Client: The target is an OmpR family two-component response regulator from Lentzea flaviverrucosa, possibly just one domain of it: MDEDSLEVWRNGEPIRLSATEFKLLRFMMINEERVISKAQILSYVWNVDFASDSRNVEIYVHYLRRKLNLPDEQLIRTIRGVGYQLRSQ

The starting binder is a nanobody, numbered sequentially along its chain: QVQLQESGGGLVQAGGSLRLSCAASGRTRLVLQYGWFRQAPGKEREFVAAILTIGGTTNYADSVKGRFTISRDNAKNTVYLQMNSLKPEDTAVYYCAALQPLEGPKGKWYWGQGTQVTVSS

Modelled complex:
Amino acid sequence: MDEDSLEVWRNGEPIRLSATEFKLLRFMMINEERVISKAQILSYVWNVDFASDSRNVEIYVHYLRRKLNLPDEQLIRTIRGVGYQLRSQ
Amino acid sequence: QVQLQESGGGLVQAGGSLRLSCAASGRTRLVLQYGWFRQAPGKEREFVAAILTIGGTTNYADSVKGRFTISRDNAKNTVYLQMNSLKPEDTAVYYCAALQPLEGPKGKWYWGQGTQVTVSS
């Protein structure tokens, strides 16, 4: 088995993350427990030339929530008026 | 660049229990998932169990569900595999693995050297 993979194992099966999803997740992991703003996420993940509005952040946070969390767990939290937070348990 | 060292393997009678440990060192903050895989002689390496570092969600192969438990001690950077109700078919070299995101589109799995588990009938 080649060990270079975008796959995360969930429920005994691999789930593939896109490059953008990995980049967002890496940024949140670096800043674990800290609230990071949508502007910071846009800058890090999409850089200035790519960012047009914050809807991309919301879409990819949704993708990560779906792929990584069990139902009803809130590991990636929205902090209203501030940004997002990855919580460790 | 995470380094992984397994321990705790050995010889055990069928029905017995064994606990494997995997000590992680190096850049452990960026590990997304730890896992255990195993490889019996003449067979392909197969998935056994995994734990996400985010939230601690665990996943198991069907062949070990209800018998094996993966867990993690963040303070010690150590991952465990508690193996109960062992069967001769669990005999294999068990490998600890860690998935780290990399710059760009790929994550990379890092592997330990393996620890032998032998279950006698």
């Amino acid at each position: 088995m080649d060990e270079d993979s975008l796959e995360v194992w969930r429920n005994g099966e691999p789930i593939r993350l896109s490059a953008t999803e990995f980049k967002l997740l890496r940024f949140m992991m670096i800043n674990e427990e800290r609230v990071i703003s949508k502007a910071q996420i846009l800058s890090y993940v999409w850089n200035v030339d790519f960012a047009s509005d914050s809807r991309n952040v919301e879409i990819y946070v949704h993708y990560l929530r779906r792929k990584l969390n069990l139902p009803d767990e809130q590991l990636i939290r929205t902090i209203r008026g501030v940004g997002y937070q990855l919580r460790s348990q | 660049q995470v380094q992984l060292q397994e321990s705790g393997g050995g010889l055990v009678q069928a029905g017995g229990s064994l606990r494997l440990s995997c000590a992680a060192s190096g850049r452990t903050r960026l590990v997304l998932q730890y896992g255990w895989f195993r490889q019996a002689p003449g067979k392909e390496r197969e998935f056994v169990a995994a734990i996400l570092t985010i939230g601690g969600t665990t996943n198991y192969a069907d062949s070990v569900k209800g018998r094996f438990t993966i867990s993690r001690d963040n303070a010690k950077n150590t991952v465990y595999l508690q193996m109960n109700s062992l069967k001769p078919e669990d005999t294999a070299v068990y490998y600890c693995a860690a998935l780290q995101p990399l710059e760009g589109p790929k994550g990379k799995w890092y592997w330990g050297q393996g620890t032998q588990v032998t279950v006698s009938s």

How does it sit?

Consultant: Every structure and outcome I describe is a computed view of the interface, with no laboratory measurement behind it. The binder's Gln33, Phe37, Phe47 and Trp109 gather around the target's strand residue Trp9. Leu32 in CDR1 and Ile54 in CDR2 cover the target's helical Leu25 and Met29, while CDR3 runs from the target's Arg26 and Phe22 to its acidic N-terminal loop.

Client: Should I prioritize Gly104 to Asp when choosing binders to make?

Consultant: There is no particular reason to; predicted binding is about unchanged. This CDR3 glycine has no steady target contact, and the variant's pose is too uncertain to show what aspartate does.

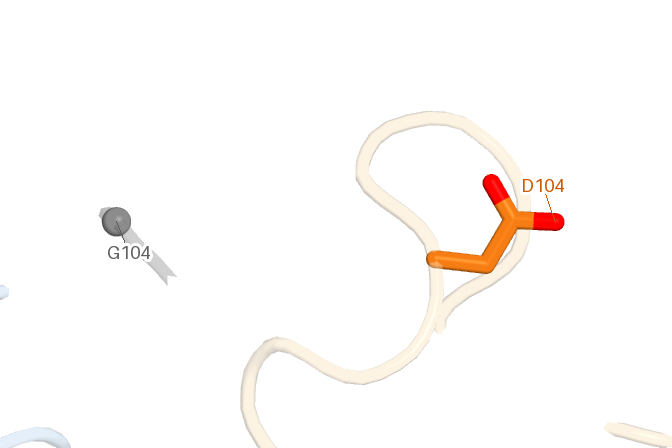
Gly104 to Asp overlaid on the earlier pose, with the old side chain gray, the new one orange and no target residue (blue in these close-ups) near enough to draw. In every panel, a dashed line is a polar contact in that particular model; the text follows the consensus of the predictions, so the two can differ.

Client: How does Leu30 to Ser compare with the running best?

Consultant: It falls short in predicted affinity. This CDR1 leucine only brushes the target's Arg26, Met29 and Ile30. The variant has no reliable pose, but a small polar serine may cover that largely greasy patch poorly.

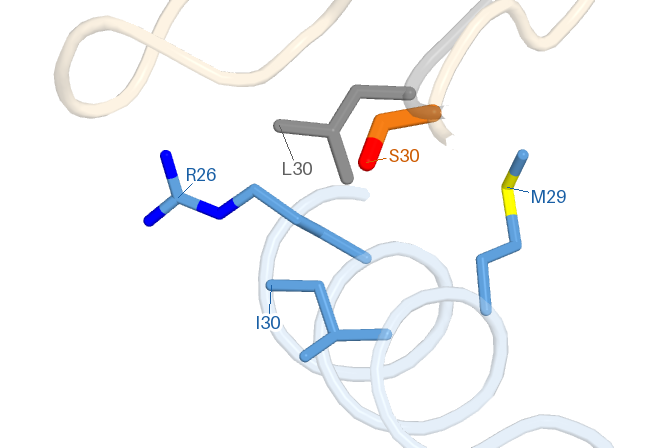
Leu30 to Ser beside the target's Arg26, Met29 and Ile30.

Client: Rate Lys108 to Tyr as positive, negative or null for affinity.

Consultant: Null, going by the prediction. In CDR3, the lysine grazes the target's Glu3, Asp4 and Ser5. Tyrosine's placement is uncertain, so I can only infer that this loosely engaged charge contributes little.

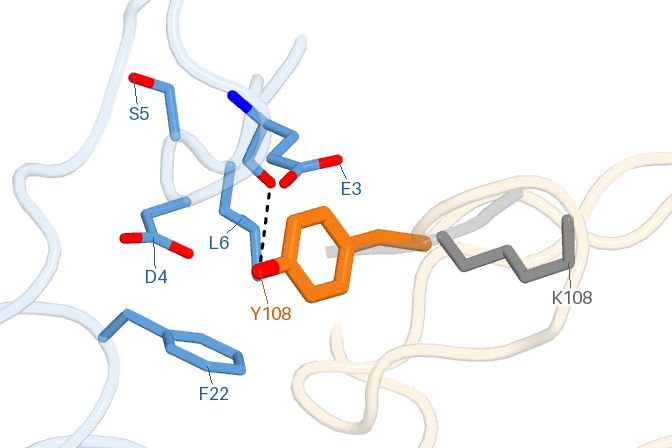
Lys108 to Tyr with the target's Glu3, Asp4, Ser5, Leu6 and Phe22.

Client: True or false: Pro105 to Ala favors binding.

Consultant: True, by a large predicted margin, and it becomes the running best. The CDR3 proline rests against the target's Ala19; alanine keeps that contact and adds Lys23. The binder's Leu30 and Pro101 take up the target's Met29 as Ile54 leaves it, and Trp109 gains a hydrogen bond to the target's Glu7 backbone. Removing proline's ring may let the loop settle better against the helix.

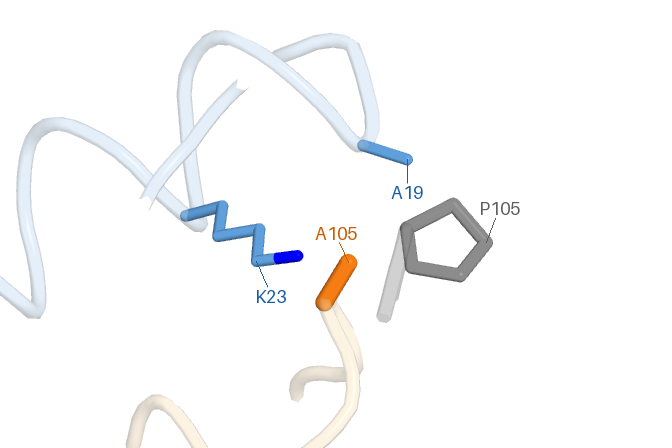
Pro105 to Ala near the target's Ala19 and Lys23, with the old binder overlaid on the new pose.

Client: Does Leu99 to Gly deserve priority?

Consultant: No, predicted binding falls. This CDR3 leucine lies against the target's Val8 and Phe22, whereas glycine merely skims Leu6. The binder's Gln33 also stops packing on the target's Trp9. Removing the side chain probably leaves a hydrophobic gap between strand and helix.

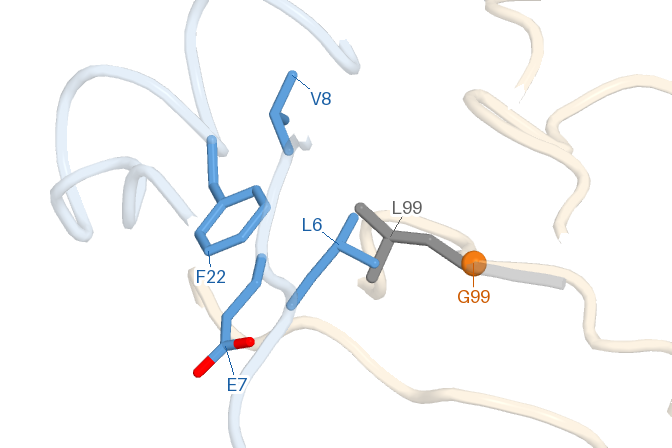
Leu99 to Gly with the target's Leu6, Glu7, Val8 and Phe22.

Client: Where does Gly55 to Asp stand against the running best?

Consultant: Far below it in modelled affinity. The CDR2 glycine sits just within reach of the target's Leu75. No dependable pose emerges for the variant, though a charge beside that leucine, or lost backbone freedom, could be costly.

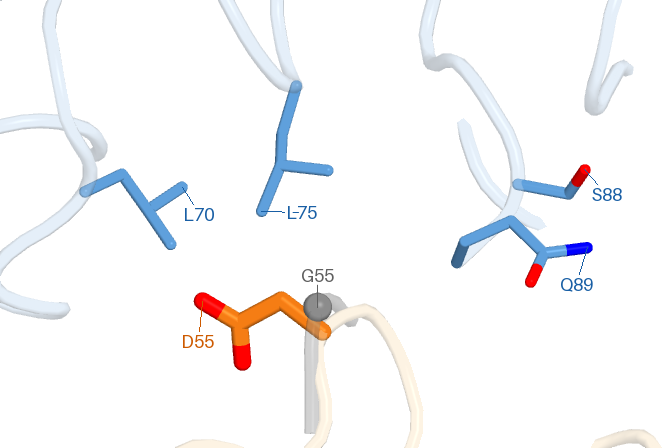
Gly55 to Asp near the target's Leu70, Leu75, Ser88 and Gln89.

Client: Is Gly107 to Tyr positive, negative or null?

Consultant: Strongly negative, as computed. This CDR3 glycine lightly touches the target's N-terminal loop and Phe22. Tyrosine packs against Ser5, Leu6, Val8 and Phe22, but the binder's Phe47 loses the target's Trp9, and Leu52 loses the target's Leu68. The ring seems to win local contacts at the expense of the wider fit.

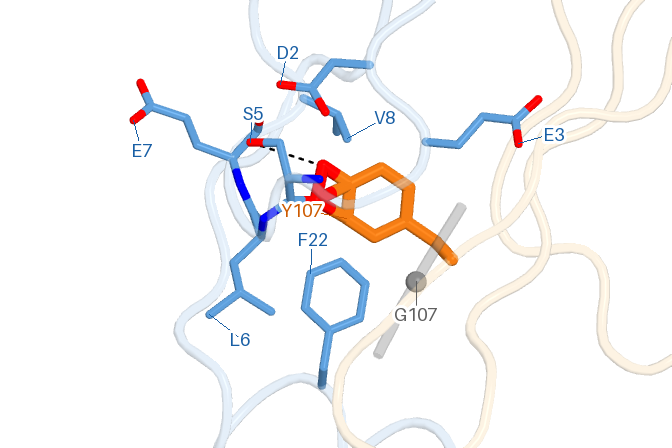
Gly107 to Tyr among target residues including Ser5, Leu6, Val8 and Phe22.

Client: True or false: Val31 to Ile helps binding.

Consultant: True in the prediction, so it joins Ala105 in the running best. Either side chain at this CDR1 position only grazes the target's Met29, whose packing partner switches from the binder's Pro101 to Ile54. These contacts don't really explain the gain.

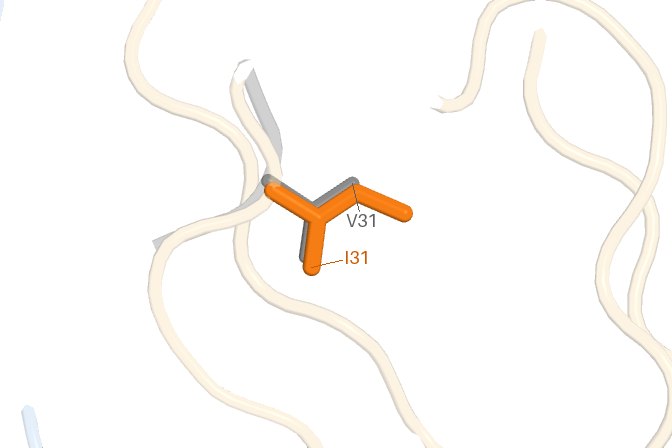
Val31 to Ile, with no target residue close enough to draw.

Client: Should Pro101 to Leu move up my list?

Consultant: Not especially; expected binding stays about level. In CDR3, leucine keeps proline's packing on the target's Phe22 and Arg26 and adds Leu25. However, the binder's Leu32 and Ile54 both release the target's Met29, so gains and losses may cancel.

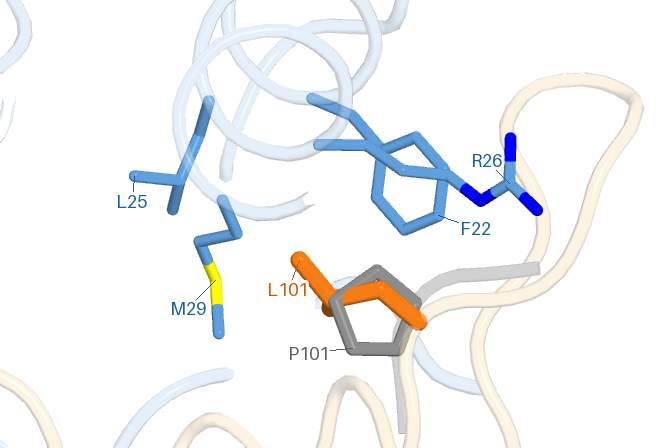
Pro101 to Leu with the target's Phe22, Leu25, Arg26 and Met29.

Client: How does Gly107 to Arg compare?

Consultant: It trails the running best badly in predicted affinity. Here glycine makes a backbone-to-backbone hydrogen bond with the target's Ser5. Arginine instead bonds to the Leu17 backbone and leans on Phe22. The pose shifts, and the binder's Gln33 loses its bond to the target's Trp9 backbone. As with tyrosine, there seems to be too little room.

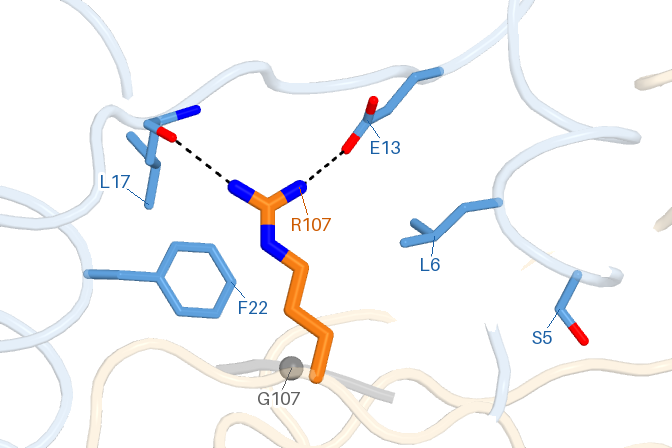
Gly107 to Arg with the target's Ser5, Leu6, Glu13, Leu17 and Phe22.

Client: How would you rate Leu99 to Gly with Ile31 now present?

Consultant: Heavily negative, by the prediction. Packing on the target's Val8 and Phe22 again gives way to a faint touch on Leu6, and the binder's Trp109 loses its bond to the target's Glu7 backbone. New contacts nearby apparently cannot replace the leucine.

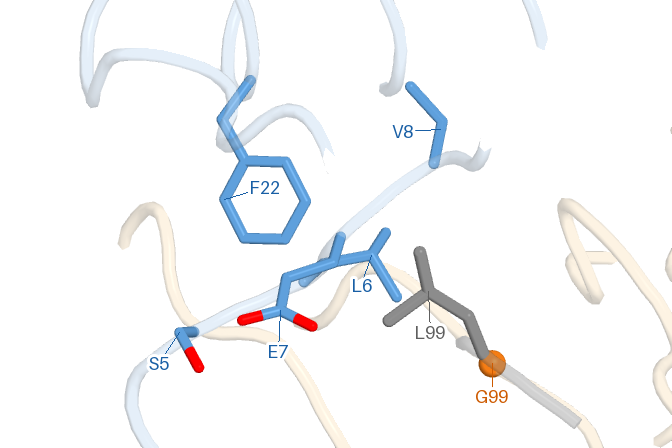
Leu99 to Gly beside the target's Ser5, Leu6, Glu7, Val8 and Phe22.

Client: True or false: Glu103 to Ile favors binding.

Consultant: False; it is predicted to disfavor binding sharply. This CDR3 glutamate forms a salt bridge with the target's Arg26 in the starting design, though it only brushes it in the running best. Isoleucine packs on Arg26, while the binder's Ile54 loses the target's Met29. Even a loosely held negative charge may suit that arginine better than a hydrocarbon does.

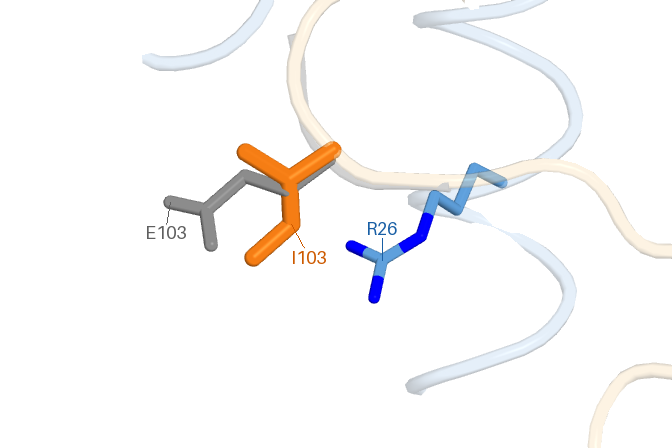
Glu103 to Ile next to the target's Arg26.

Client: Should I prioritize Lys108 to Arg?

Consultant: Yes, predicted binding rises, and the mutation enters the running best alongside Ile31 and Ala105. Lysine skims the target's Glu3 and Ser5, whereas arginine packs on Asp2 and forms a salt bridge with Asp4. The binder's Trp109, Tyr110 and Trp111 also gain contacts with the target's Glu3, Asp2 and Met1, respectively. Arginine's broad, charged tip plausibly secures this acidic stretch better.

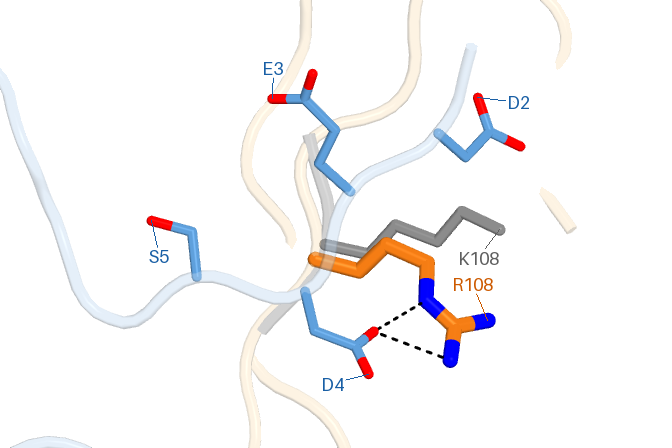
Lys108 to Arg with the target's Asp2, Glu3, Asp4 and Ser5.

Client: How does Leu102 to Val measure up?

Consultant: It falls short of the running best in computed affinity. Both side chains at this CDR3 position make only glancing contact with the target's Arg26. The binder's Trp111 loses a hydrogen bond to the target's Asp2, but Lys106 gains a salt bridge with the target's Asp4, so the contacts leave the decline unexplained.

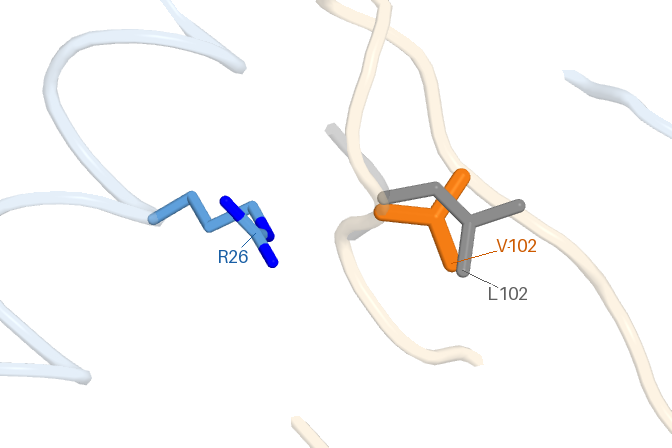
Leu102 to Val near the target's Arg26.

Client: Positive, negative or null for Leu30 to His?

Consultant: Very negative, according to the prediction. Leucine now packs on the target's Met29 and Ile30, and so does histidine. Farther off, the binder's Leu99 loses the target's Phe22, and Tyr110 loses the target's Asp2. Taken with serine, this suggests the patch prefers a nonpolar partner.

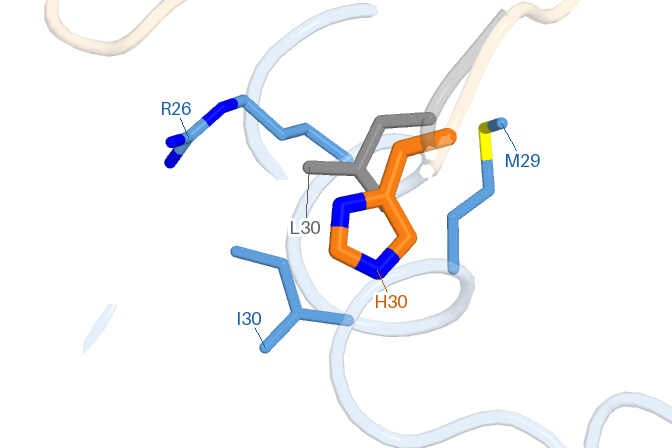
Leu30 to His with the target's Arg26, Met29 and Ile30.

Client: True or false: Pro101 to Ala strengthens binding.

Consultant: False; modelled binding is much weaker. Alanine still meets the target's Phe22 and Arg26, but the binder's Leu99 comes away from the target's Val8 and Phe22. Since leucine is tolerated at position 101, nonpolar bulk may matter more here than proline's rigidity.

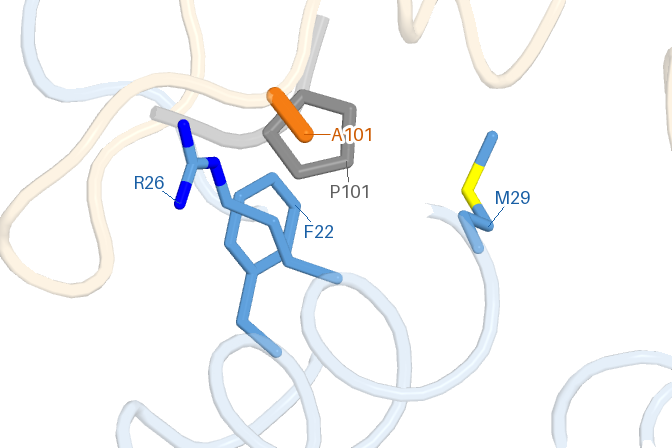
Pro101 to Ala beside the target's Phe22, Arg26 and Met29.

Client: Is Lys106 to Ile worth prioritizing?

Consultant: Not particularly; predicted binding hardly moves. This CDR3 lysine grazes the target's Leu6 and Phe22, while isoleucine packs on Asp4 and Leu6. Closer contact brings no evident benefit, perhaps because it puts a greasy group beside an acid.

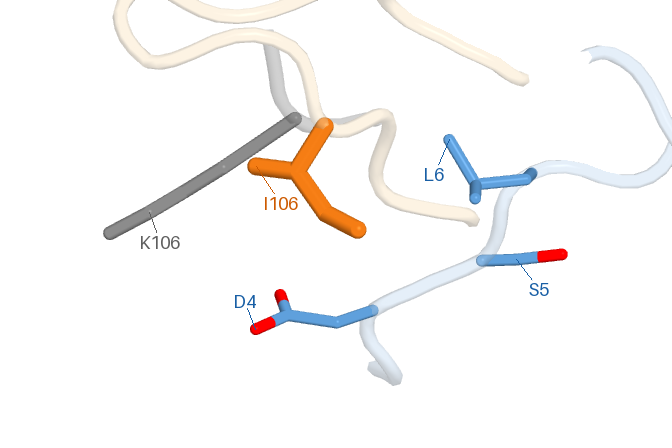
Lys106 to Ile with the target's Asp4, Ser5 and Leu6.

Client: With Arg108 in place, how does Gly107 to Arg compare?

Consultant: Its expected affinity is far below that of the running best. Glycine's backbone bond to the target's Ser5 is exchanged for a salt bridge with Glu13 and packing on Phe22. The pose shifts again, and the binder's Gln33 lets go of the target's Trp9. A new salt bridge apparently cannot pay for that displacement.

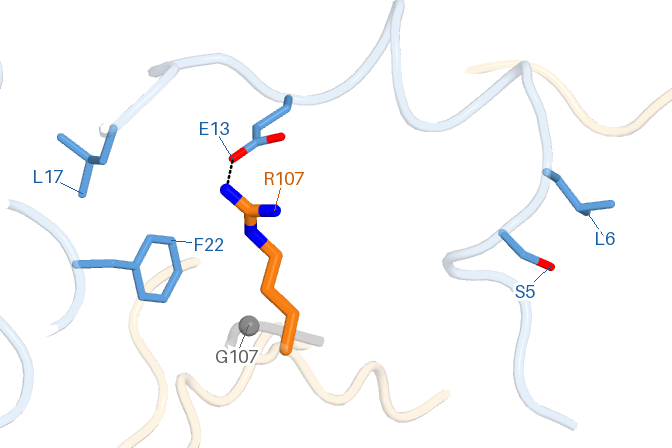
Gly107 to Arg among the target's Ser5, Leu6, Glu13, Leu17 and Phe22.

Client: What is your rating for Leu99 to Trp?

Consultant: Steeply negative in the prediction. Leucine fits against the target's Val8 and Phe22, but the tryptophan variant cannot be placed with confidence. Given the glycine results, I suspect this space needs filling yet cannot hold so large a ring.

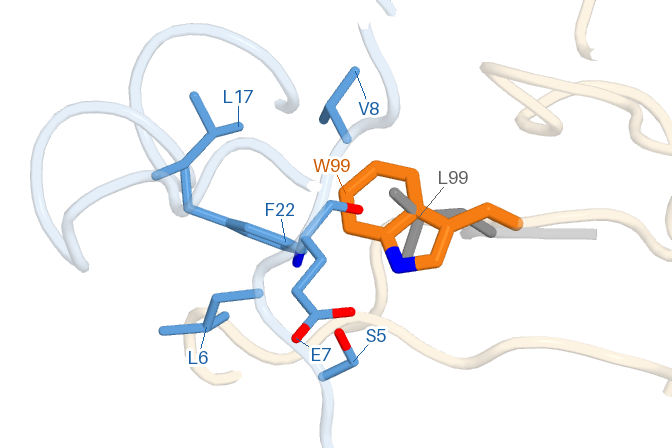
Leu99 to Trp with target residues including Leu6, Val8, Leu17 and Phe22.

Client: Which design comes out best overall?

Consultant: The one carrying Val31 to Ile, Pro105 to Ala and Lys108 to Arg. It is predicted to bind far better than the starting design, and its interface is modelled with confidence. Its sequence is: QVQLQESGGGLVQAGGSLRLSCAASGRTRLILQYGWFRQAPGKEREFVAAILTIGGTTNYADSVKGRFTISRDNAKNTVYLQMNSLKPEDTAVYYCAALQPLEGAKGRWYWGQGTQVTVSS

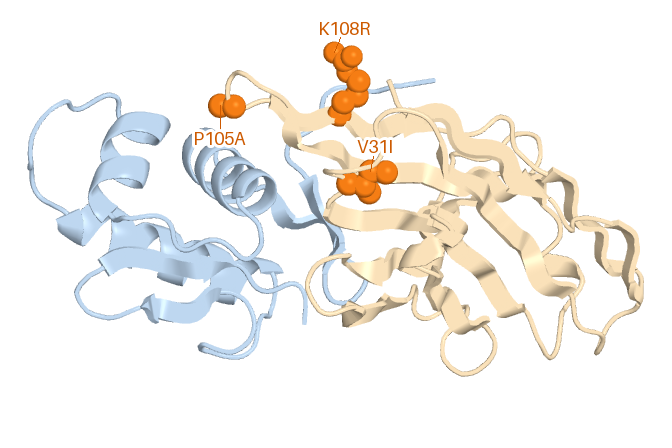
The final complex, with the target pale blue, the binder pale orange and the mutated side chains as orange spheres.

Client: So what does this target want from a binder?

Consultant: The predictions favor nonpolar cover for its strand and helix, with charged partners for its charged residues. In the model, the binder's Gln33, Phe37, Phe47 and Trp109 hold the target's Trp9, Asn59 bonds to the backbone there, and Leu32, Leu52 and Ile54 supply hydrophobic packing, though no variant tests these positions.

Among tested binder positions, the predictions favor leucine at 99 against the target's Val8 and Phe22, leucine at 30 against Met29 and Ile30, and proline or leucine at 101 against Phe22 and Arg26. They favor a small alanine at 105 beside the helix, glycine at 107 along the N-terminal loop, glutamate at 103 near the target's Arg26, and arginine at 108 for the target's Asp4. Isoleucine at 31 and leucine at 102 are preferred for less clear reasons.

They argue against bulk at 107, emptying or overfilling 99, shrinking 101, polar residues at 30, aspartate at 55 and a hydrophobic replacement at 103. Extra local contacts are no guide when the rest of the modelled interface loosens to make room for them.